Reshaping a nanobody against a DUF721 protein

The target was a DUF721 domain-containing protein from Thiomonas, possibly represented here by just one domain. Its binding site lay on a helical surface that mixed hydrophobic side chains with charged ones.

Target sequence: MRAINSHARNDRFSLLLHREAAGAVARDEALLVRAEAILRSWKQSNGINACRDWDEWLSLIARGPSVVVQVMVSEDEYATRLRQSSPFSVLVPPRKRWALLKEAKHEQGAA

Starting nanobody: QVQLQESGGGLVQAGGSLRLSCAASGSIENDILLGWYRQAPGKQRELVAAITISGYKVYANSVKGRFTISRDNAANTVYLQMNSLKPEDTAVYYCNVFKLLSRIGVEDYWGQGTQVTVSS

A model of the two together, with the target as the first chain:
């Protein structure tokens, strides 16, 4: 089914994006300030419709970079869900984002 | 498109003060974080202070209590008041504007830098 393949590809793409972002955070913790600013802007723009996962990300950021990186790269169901609401996916540069999308598509193979 | 012009740098004795200004051209409505970074010779560029559109402020530990970031939306300008300057504050200071254009679209703009030199 295309929907099942699309979800698996999207989860894989999200994981690859977050592995890249986790490396960037490890090299420059100031990226957490940018992630926080994105989350606060999303919450302000969405009001009562704000995603509860954004508060979870803010809580993780408050606990420090090690906790954030651990969740970013975890393959468990909690982390997989949380990455769908992540500010870090938008912090990966466009050219790198495009390369990682191609990687995720390649993993599906040719038919 | 945003252009940033820093001013207010210079030479000052330790214990002195400087006020940096960053004038932005263009629309600022999508600016979610404005900040000052610095880079000393042989070091990586580092965050000094940042302010969100709502006024929330973040400071590097090395400058807390000495530096104050502020924003004047009417003048499209962000300021860094630097008091009790130390020789280790010597660096090129860069203004940065970080925009969120859509849920997933971001843009990042930098000024050309202004030199701050603190003599002992």
């Amino acid at each position: 089914m295309r929907a099942i393949n699309s979800h698996a590809r999207n989860d894989r793409f999200s994981l690859l994006l977050h592995r890249e972002a986790a490396g960037a955070v490890a090299r420059d913790e100031a990226l957490l300030v940018r992630a926080e600013a994105i989350l606060r802007s999303w919450k302000q723009s969405n009001g009562i419709n704000a995603c509860r996962d954004w508060d979870e990300w803010l809580s993780l950021i408050a606990r420090g970079p090690s906790v954030v990186v651990q969740v970013m790269v975890s393959e468990d169901e909690y982390a997989t869900r949380l990455r769908q609401s992540s500010p870090f996916s938008v912090l990966v540069p466009p050219r790198k984002r495009w390369a990682l999308l191609k990687e995720a598509k390649h993993e599906q193979g040719a038919a | 498109q945003v252009q940033l012009q820093e001013s207010g740098g210079g030479l000052v004795q330790a214990g002195g003060s400087l006020r940096l200004s960053c004038a932005a051209s263009g629309s600022i409505e999508n600016d979610i974080l404005l900040g000052w970074y610095r880079q000393a010779p042989g070091k990586q560029r580092e965050l000094v202070a940042a302010i969100t559109i709502s006024g929330y402020k973040v400071y590097a530990n090395s400058v807390k209590g000495r530096f104050t970031i502020s924003r004047d939306n009417a003048a499209n300008t962000v300021y860094l008041q630097m008091n009790s300057l130390k020789p280790e504050d010597t660096a090129v200071y860069y203004c940065n504007v970080f925009k969120l254009l859509s849920r997933i679209g971001v843009e990042d703009y930098w000024g050309q830098g202004t030199q701050v030199t603190v003599s002992s």

Every structure and binding effect described here was predicted by computer, and none was measured at the bench. Residues are numbered sequentially along each chain, without an antibody numbering scheme.

The nanobody initially met the target with all three binding loops, CDR1, CDR2 and CDR3, plus framework residue Leu47. Each variant was built on the best nanobody so far, called the working design. Changed residues always belong to the nanobody.

1. Three changes went into CDR3: leucine in place of Phe98, phenylalanine in place of Ile104 and asparagine in place of Val106. Phe98 had rested against target Arg34, Ile38 and Leu91, while Val106 lay against target Val90 and Ile104 grazed it. The set was predicted to weaken binding greatly. The nanobody shifted, and none of the new side chains packed firmly, suggesting that too much hydrophobic contact was lost.

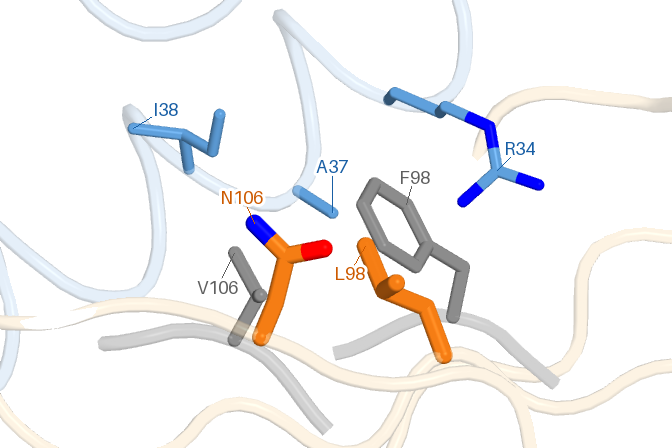
Leu98 and Asn106 (orange) with the overlaid old side chains (gray) and target Arg34, Ala37 and Ile38 (blue). Only one of the repeated predictions is pictured each time, with dashes for its possible hydrogen bonds; the text goes by what most predictions agree on, which may be fewer bonds.

2. This variant had valine in place of Leu33, tyrosine in place of Arg103 and tryptophan in place of Ile104. Leu33, in CDR1, had covered target Val33, Arg34 and Ala37, and the other two had brushed target Val90. Binding was predicted to weaken sharply. In a shifted pose, the tryptophan reached target Arg97, but the valine found no stable partner, perhaps because it was too short.

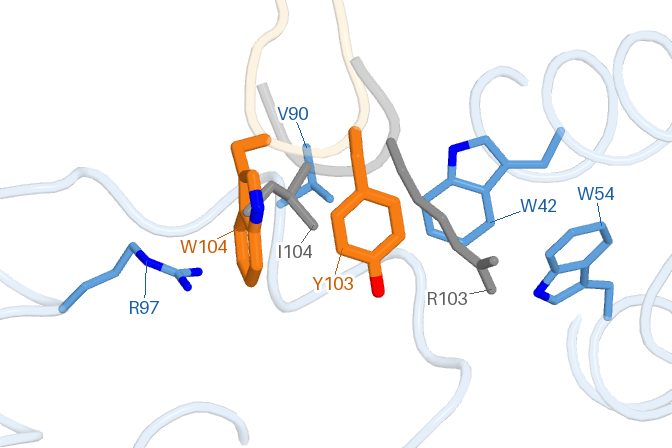
Trp104 and Tyr103 with target Trp42, Trp54, Val90 and Arg97.

3. Next came leucine in place of Ile53 and lysine in place of Tyr56, both in CDR2, with aspartate in place of Ile104. Ile53 had lacked a steady partner, while Tyr56 skimmed target Glu36 and Ile104 target Val90. Predicted binding stayed about level, so the starting design was retained. Lys56 formed a salt bridge with target Glu36, yet the set showed no net benefit.

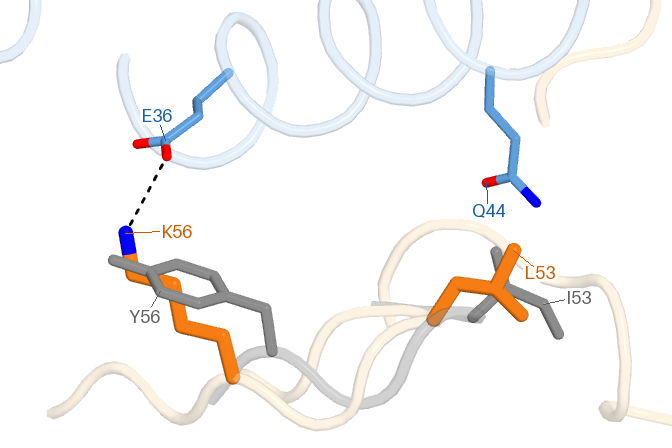
Lys56 and Leu53 with target Glu36 and Gln44.

4. Valine in place of Leu33 was combined with phenylalanine in place of Leu100 and leucine in place of Ile104. On the target, Leu33 had contacted Val33, Arg34 and Ala37, Leu100 had met Ile38, and Ile104 had grazed Val90. This was predicted to weaken binding severely. Phe100 lay against target Ile38 and Ser41, but the pose moved and the nanobody's Ile32 and Phe98 both lost packing. Either the shorter valine or the bulky ring may have unseated them.

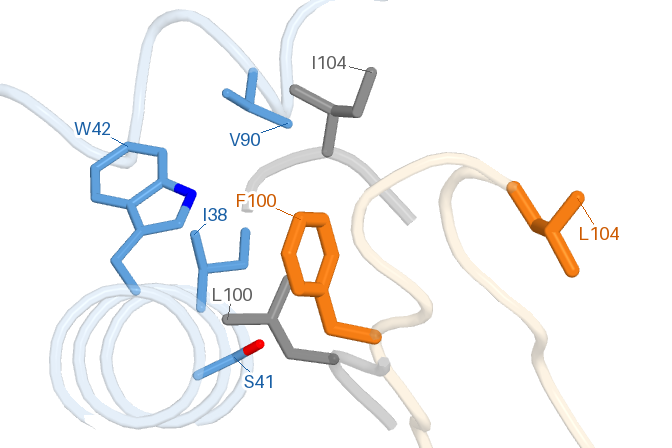
Phe100 and Leu104, with the old nanobody overlaid, near target Ile38, Ser41, Trp42 and Val90.

5. The changes here were valine in place of Ala50, alanine in place of Val58 and leucine in place of Asp108. In CDR2, Ala50 had brushed target Val33 and Val58 had pressed against it, while CDR3's Asp108 formed a salt bridge with target Arg34. Predicted binding weakened greatly, and no reliable pose emerged. Losing the charge pair was a plausible cause, though it was not tested separately.

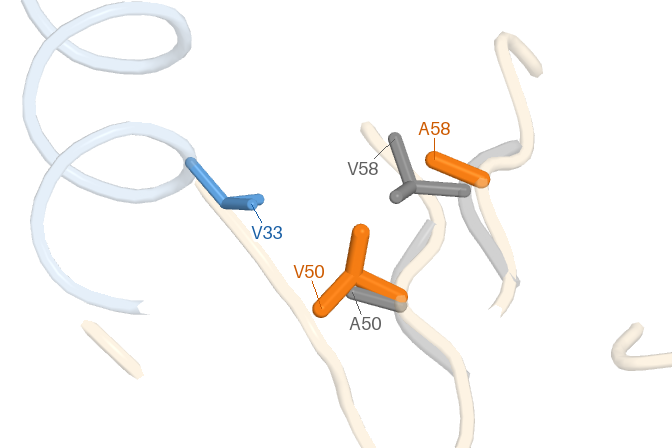
Ala58 and Val50, laid onto the earlier pose, beside target Val33.

6. Isoleucine went in place of Leu33, Leu100 and Val106. Between them, these had touched target Val33, Arg34, Ala37, Ile38 and Val90. The swaps were predicted to weaken binding drastically, and the nanobody could not be placed with confidence. All three positions remained hydrophobic, so side-chain shape probably mattered.

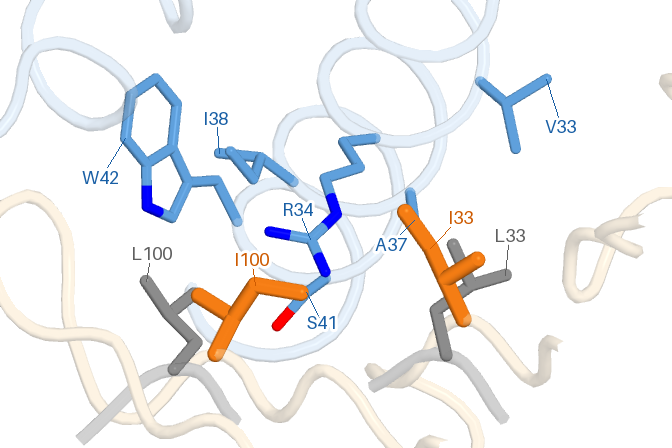
Ile33 and Ile100 with target Val33, Arg34, Ala37, Ile38, Ser41 and Trp42.

7. Isoleucine in place of Leu33 now came with leucine in place of Tyr56 and alanine in place of Val106. Leu33 had spanned target Val33, Arg34 and Ala37, Tyr56 had skimmed target Glu36, and Val106 had leaned on target Val90. The variant was predicted to weaken binding. Isoleucine no longer packed against target Val33, leucine made no lasting contact, and alanine scarcely reached target Val90. Thinner packing was the likely cost.

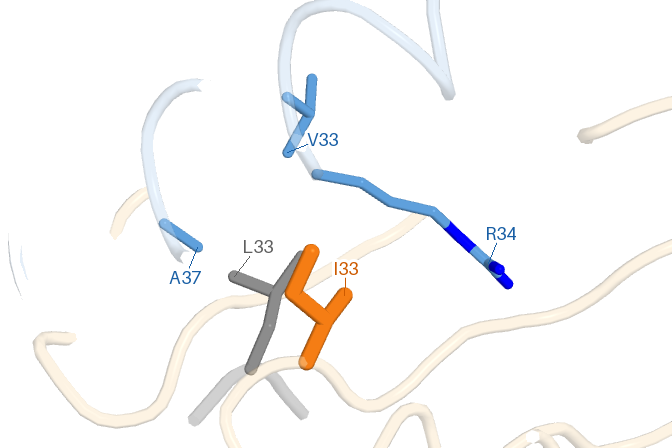
Ile33 beside target Val33, Arg34 and Ala37.

8. Methionine in place of Thr52, a CDR2 residue without a steady partner, joined lysine in place of Tyr56 and aspartate in place of Ile104. Tyr56 and Ile104 had lightly touched target Glu36 and Val90, respectively. The combination was predicted to strengthen binding and became the working design. Met52 settled against target Glu36 and Ala37, while Lys56 made a salt bridge to that glutamate despite the nearby positive charge of target Arg40. Variant 3 shared the lysine and aspartate, which pointed to methionine's longer reach, although that variant also differed at position 53.

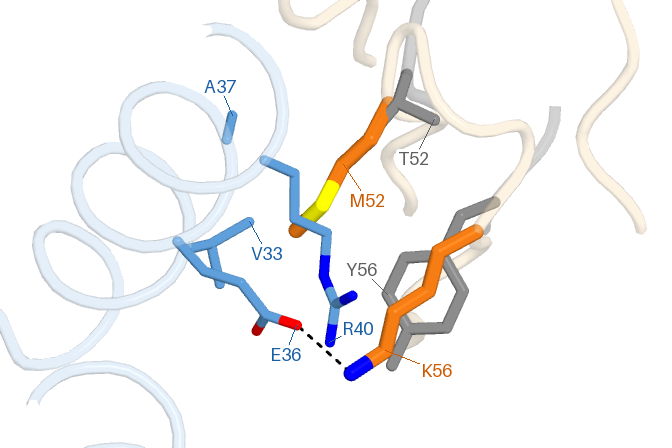
Lys56 and Met52 with target Val33, Glu36, Ala37 and Arg40.

9. A single change put leucine in place of Ile32, which had nestled against target Ala37, Ile38 and Ser41 from CDR1. It was predicted to weaken binding. Leucine only grazed the same three residues. Since the two side chains are the same size, isoleucine's branch near the backbone probably suited this stretch of helix better.

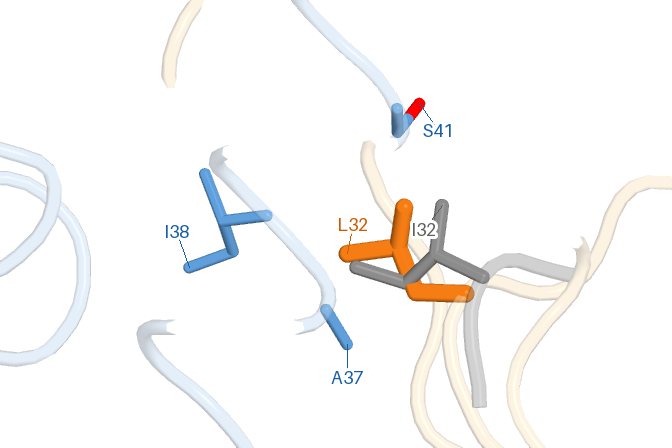
Leu32 with target Ala37, Ile38 and Ser41.

10. This variant carried serine in place of Leu33, arginine in place of Lys56 and threonine in place of Asp104. Leu33 had covered target Val33, Arg34 and Ala37, Lys56 had paired with target Glu36, and Asp104 had brushed target Val90 and Arg97. Binding was predicted to weaken greatly, with no dependable pose. A small polar serine seemed a poor substitute for leucine's packing, though the other changes may have contributed.

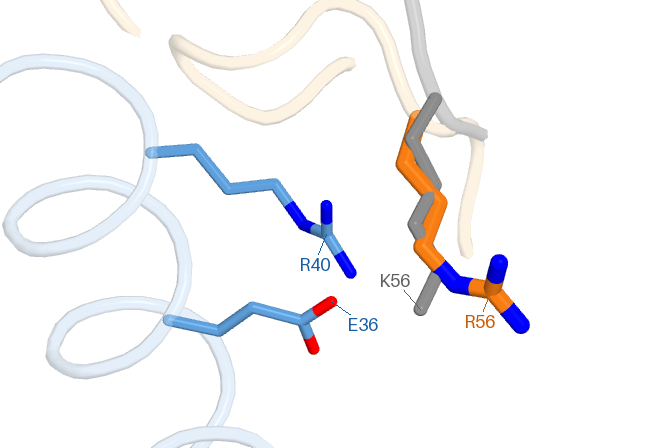
Arg56, laid onto the earlier pose, with target Glu36 and Arg40.

11. Tyrosine went in place of Gly105, a CDR3 residue that had just reached target Val90. This change was predicted to strengthen binding and was carried forward. The ring lay against target Pro94, and backbone hydrogen bonds appeared between Arg103 and target Trp42 and between Asp104 and target Arg97, although Phe98 lost its packing against target Leu91. Replacing flexible glycine may have steadied the loop while adding contact.

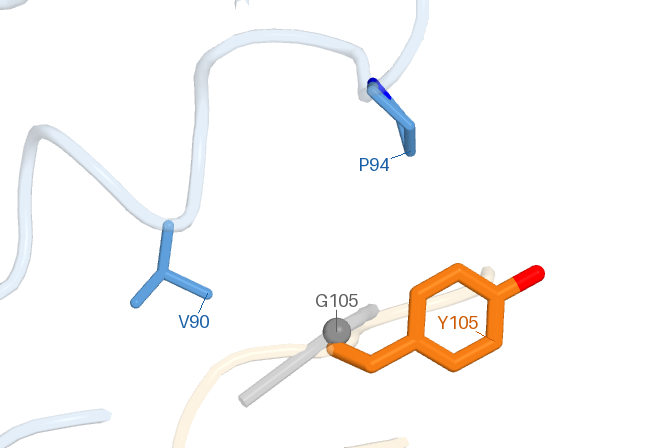
Tyr105 with target Val90 and Pro94.

12. Valine was tried in place of Leu100, which by now only skimmed target Ser41 and Trp42. Predicted binding weakened. Valine made light contacts of its own, but the backbone hydrogen bond between Arg103 and target Trp42 disappeared. Leucine may therefore have helped by supporting the shape of CDR3.

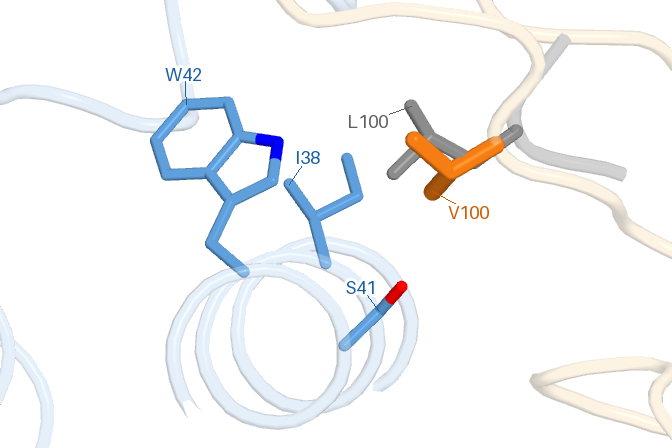
Val100 with target Ile38, Ser41 and Trp42.

13. Alanine went in place of Asp31, a CDR1 residue with no consistent target contact. Binding was predicted to stay much the same, and the change was set aside. Alanine also found no partner, and small gains and losses elsewhere may have cancelled out.

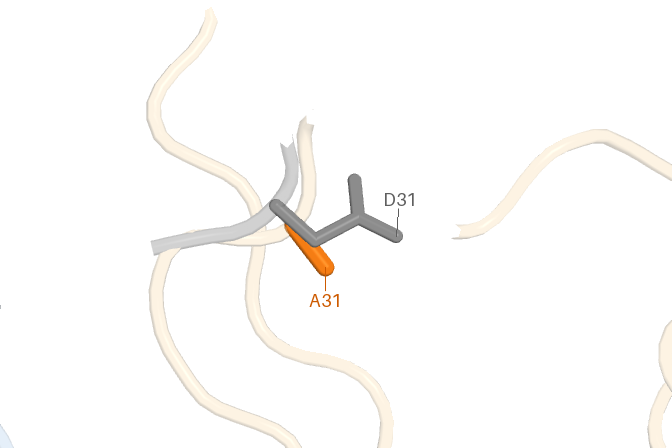
Alanine in place of Asp31, with no target residue close enough to draw.

14. Leucine in place of Val58 accompanied threonine in place of Arg103 and glutamate in place of Asp108. Val58 had touched target Val33, Arg103 had lain against target Trp42 and Trp54, and Asp108 had paired with target Arg34. Together they were predicted to weaken binding substantially. Leucine kept its contact and glutamate kept the salt bridge, but threonine disengaged. Hydrogen bonds from Asn96 to target Arg34 and from Asp104 to target Arg97 also vanished, suggesting a wider disturbance of CDR3.

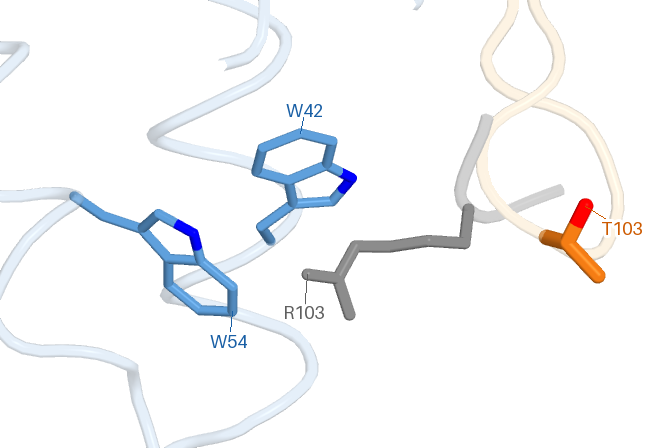
Thr103 with target Trp42 and Trp54.

15. Serine in place of Val58 altered a side chain that had rested on target Val33. Predicted binding hardly moved, and the working design stayed as it was. Serine maintained that contact, so this position apparently did not require a hydrophobic residue.

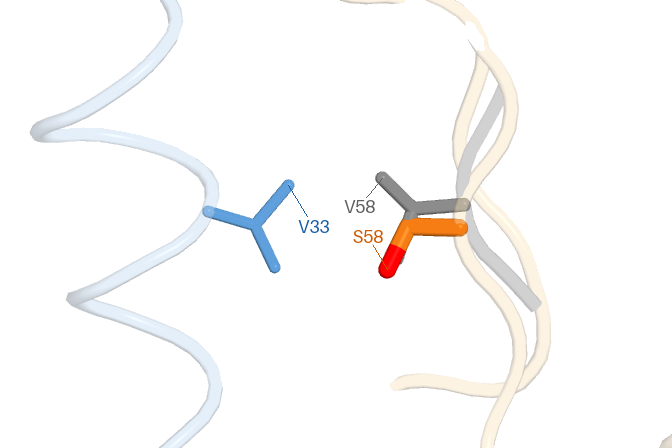
Ser58 beside target Val33.

16. The next set was tryptophan in place of Leu33, proline in place of Ile53 and valine in place of Leu100. Leu33 had bridged target Val33, Arg34 and Ala37, while Ile53 grazed target Gln44 and Leu100 target Ser41 and Trp42. It was predicted to weaken binding greatly. Tryptophan failed to pack against target Ala37, and Arg103 lost its hydrogen bond to target Trp42, as in variant 12. An ill-fitting ring may have compounded valine's effect.

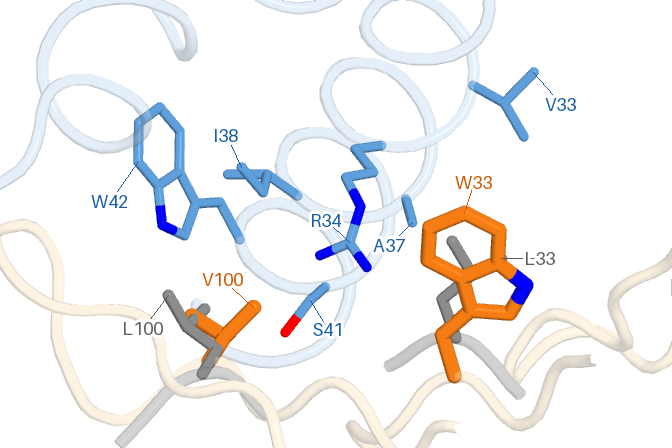
Trp33 and Val100 with target Val33, Arg34, Ala37, Ile38, Ser41 and Trp42.

17. This variant used leucine in place of Met52, isoleucine in place of Val58 and tyrosine in place of Arg103. Their target partners had been Glu36 and Ala37 for the first, Val33 for the second, and Trp42 and Trp54 for the third. Binding was predicted to remain similar, and the set was not kept. Most contacts survived, including the backbone hydrogen bond to target Trp42, so the replacements seemed to do much the same jobs.

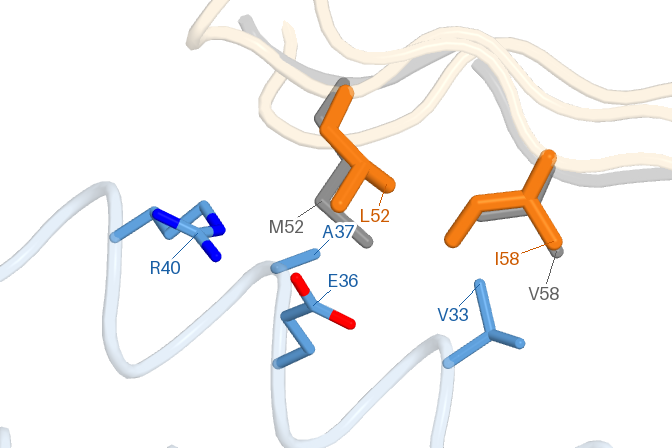
Leu52 and Ile58 with target Val33, Glu36, Ala37 and Arg40.

18. Leucine in place of Ile28 was combined with alanine in place of Asp31 and serine in place of Val58. Neither CDR1 residue had steadily touched the target, whereas Val58 had met target Val33. The trio was predicted to strengthen binding and became the working design. Leu28 and Ala31 remained without partners, Ser58 kept its contact, and framework Tyr37 gained a hydrogen bond to target Arg34. That bond had also appeared in variants that did not improve, so the contacts did not explain the gain. The alanine and serine had each been neutral alone, and Leu28 was never tested by itself.

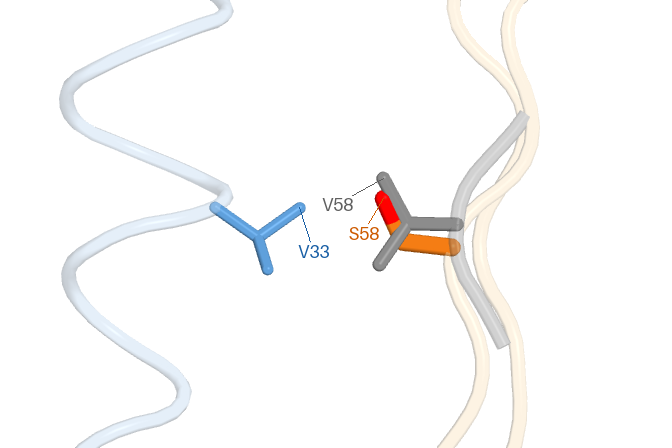
Ser58 shown with target Val33.

19. Asparagine went in place of both Ile53 and Ser54, with proline in place of Arg103. The CDR2 pair had lacked stable contacts, while Arg103 made a backbone hydrogen bond to target Trp42. Predicted binding was essentially unchanged, so the working design stood. Asn54 brushed target Arg40 and proline preserved the hydrogen bond, consistent with that bond not needing arginine's side chain.

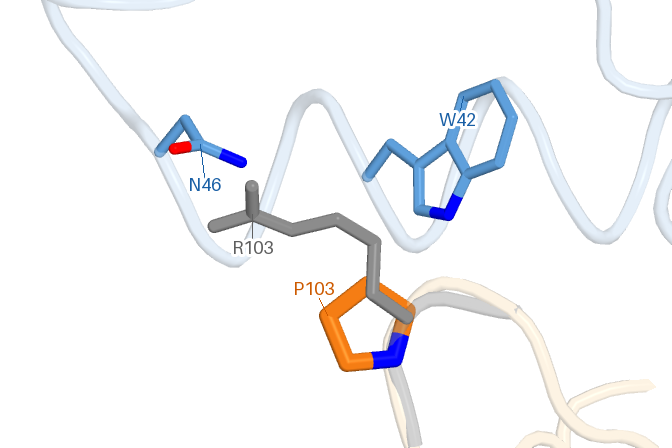
Pro103 with target Trp42 and Asn46.

The best design was variant 18, predicted to bind far better than the starting nanobody and modelled with a confident interface. It carried Met52, Lys56 and Asp104 from variant 8, Tyr105 from variant 11, and its own Leu28, Ala31 and Ser58.

Final nanobody: QVQLQESGGGLVQAGGSLRLSCAASGSLENAILLGWYRQAPGKQRELVAAIMISGKKSYANSVKGRFTISRDNAANTVYLQMNSLKPEDTAVYYCNVFKLLSRDYVEDYWGQGTQVTVSS

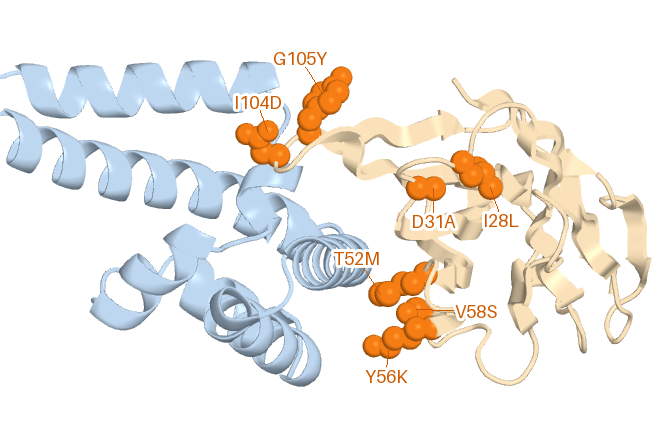
The final complex, with the target pale blue, the nanobody pale orange and side chains that differ from the start as orange spheres.

For this target, the predictions favored closely fitted hydrophobic side chains along the helix bearing Val33, Ala37 and Ile38. The nanobody supplied these through Ile32, Leu33, Leu47 and Phe98, with Val106 against target Val90. It surrounded target Arg34 with a negative charge from Asp108 and hydrogen bonds from Asn96 and Tyr37. Near target Glu36, the favored arrangement was methionine or leucine at position 52 alongside Lys56. In CDR3, the predictions preferred tyrosine to glycine at 105, with a backbone able to bond to target Trp42 and Arg97. Those bonds persisted in the final model, although the ring's packing against target Pro94 was no longer among its main contacts.

Nanobody positions 53, 58 and 103 accepted several kinds of side chain. The predictions argued against leucine at 32, valine at 100 and replacing Leu33, since every variant that replaced it fared worse, though always with other changes present. The same caution, with the same caveat, applied to Phe98, Val106 and Asp108. At the center of this site, matching the shape appeared to matter as much as staying hydrophobic.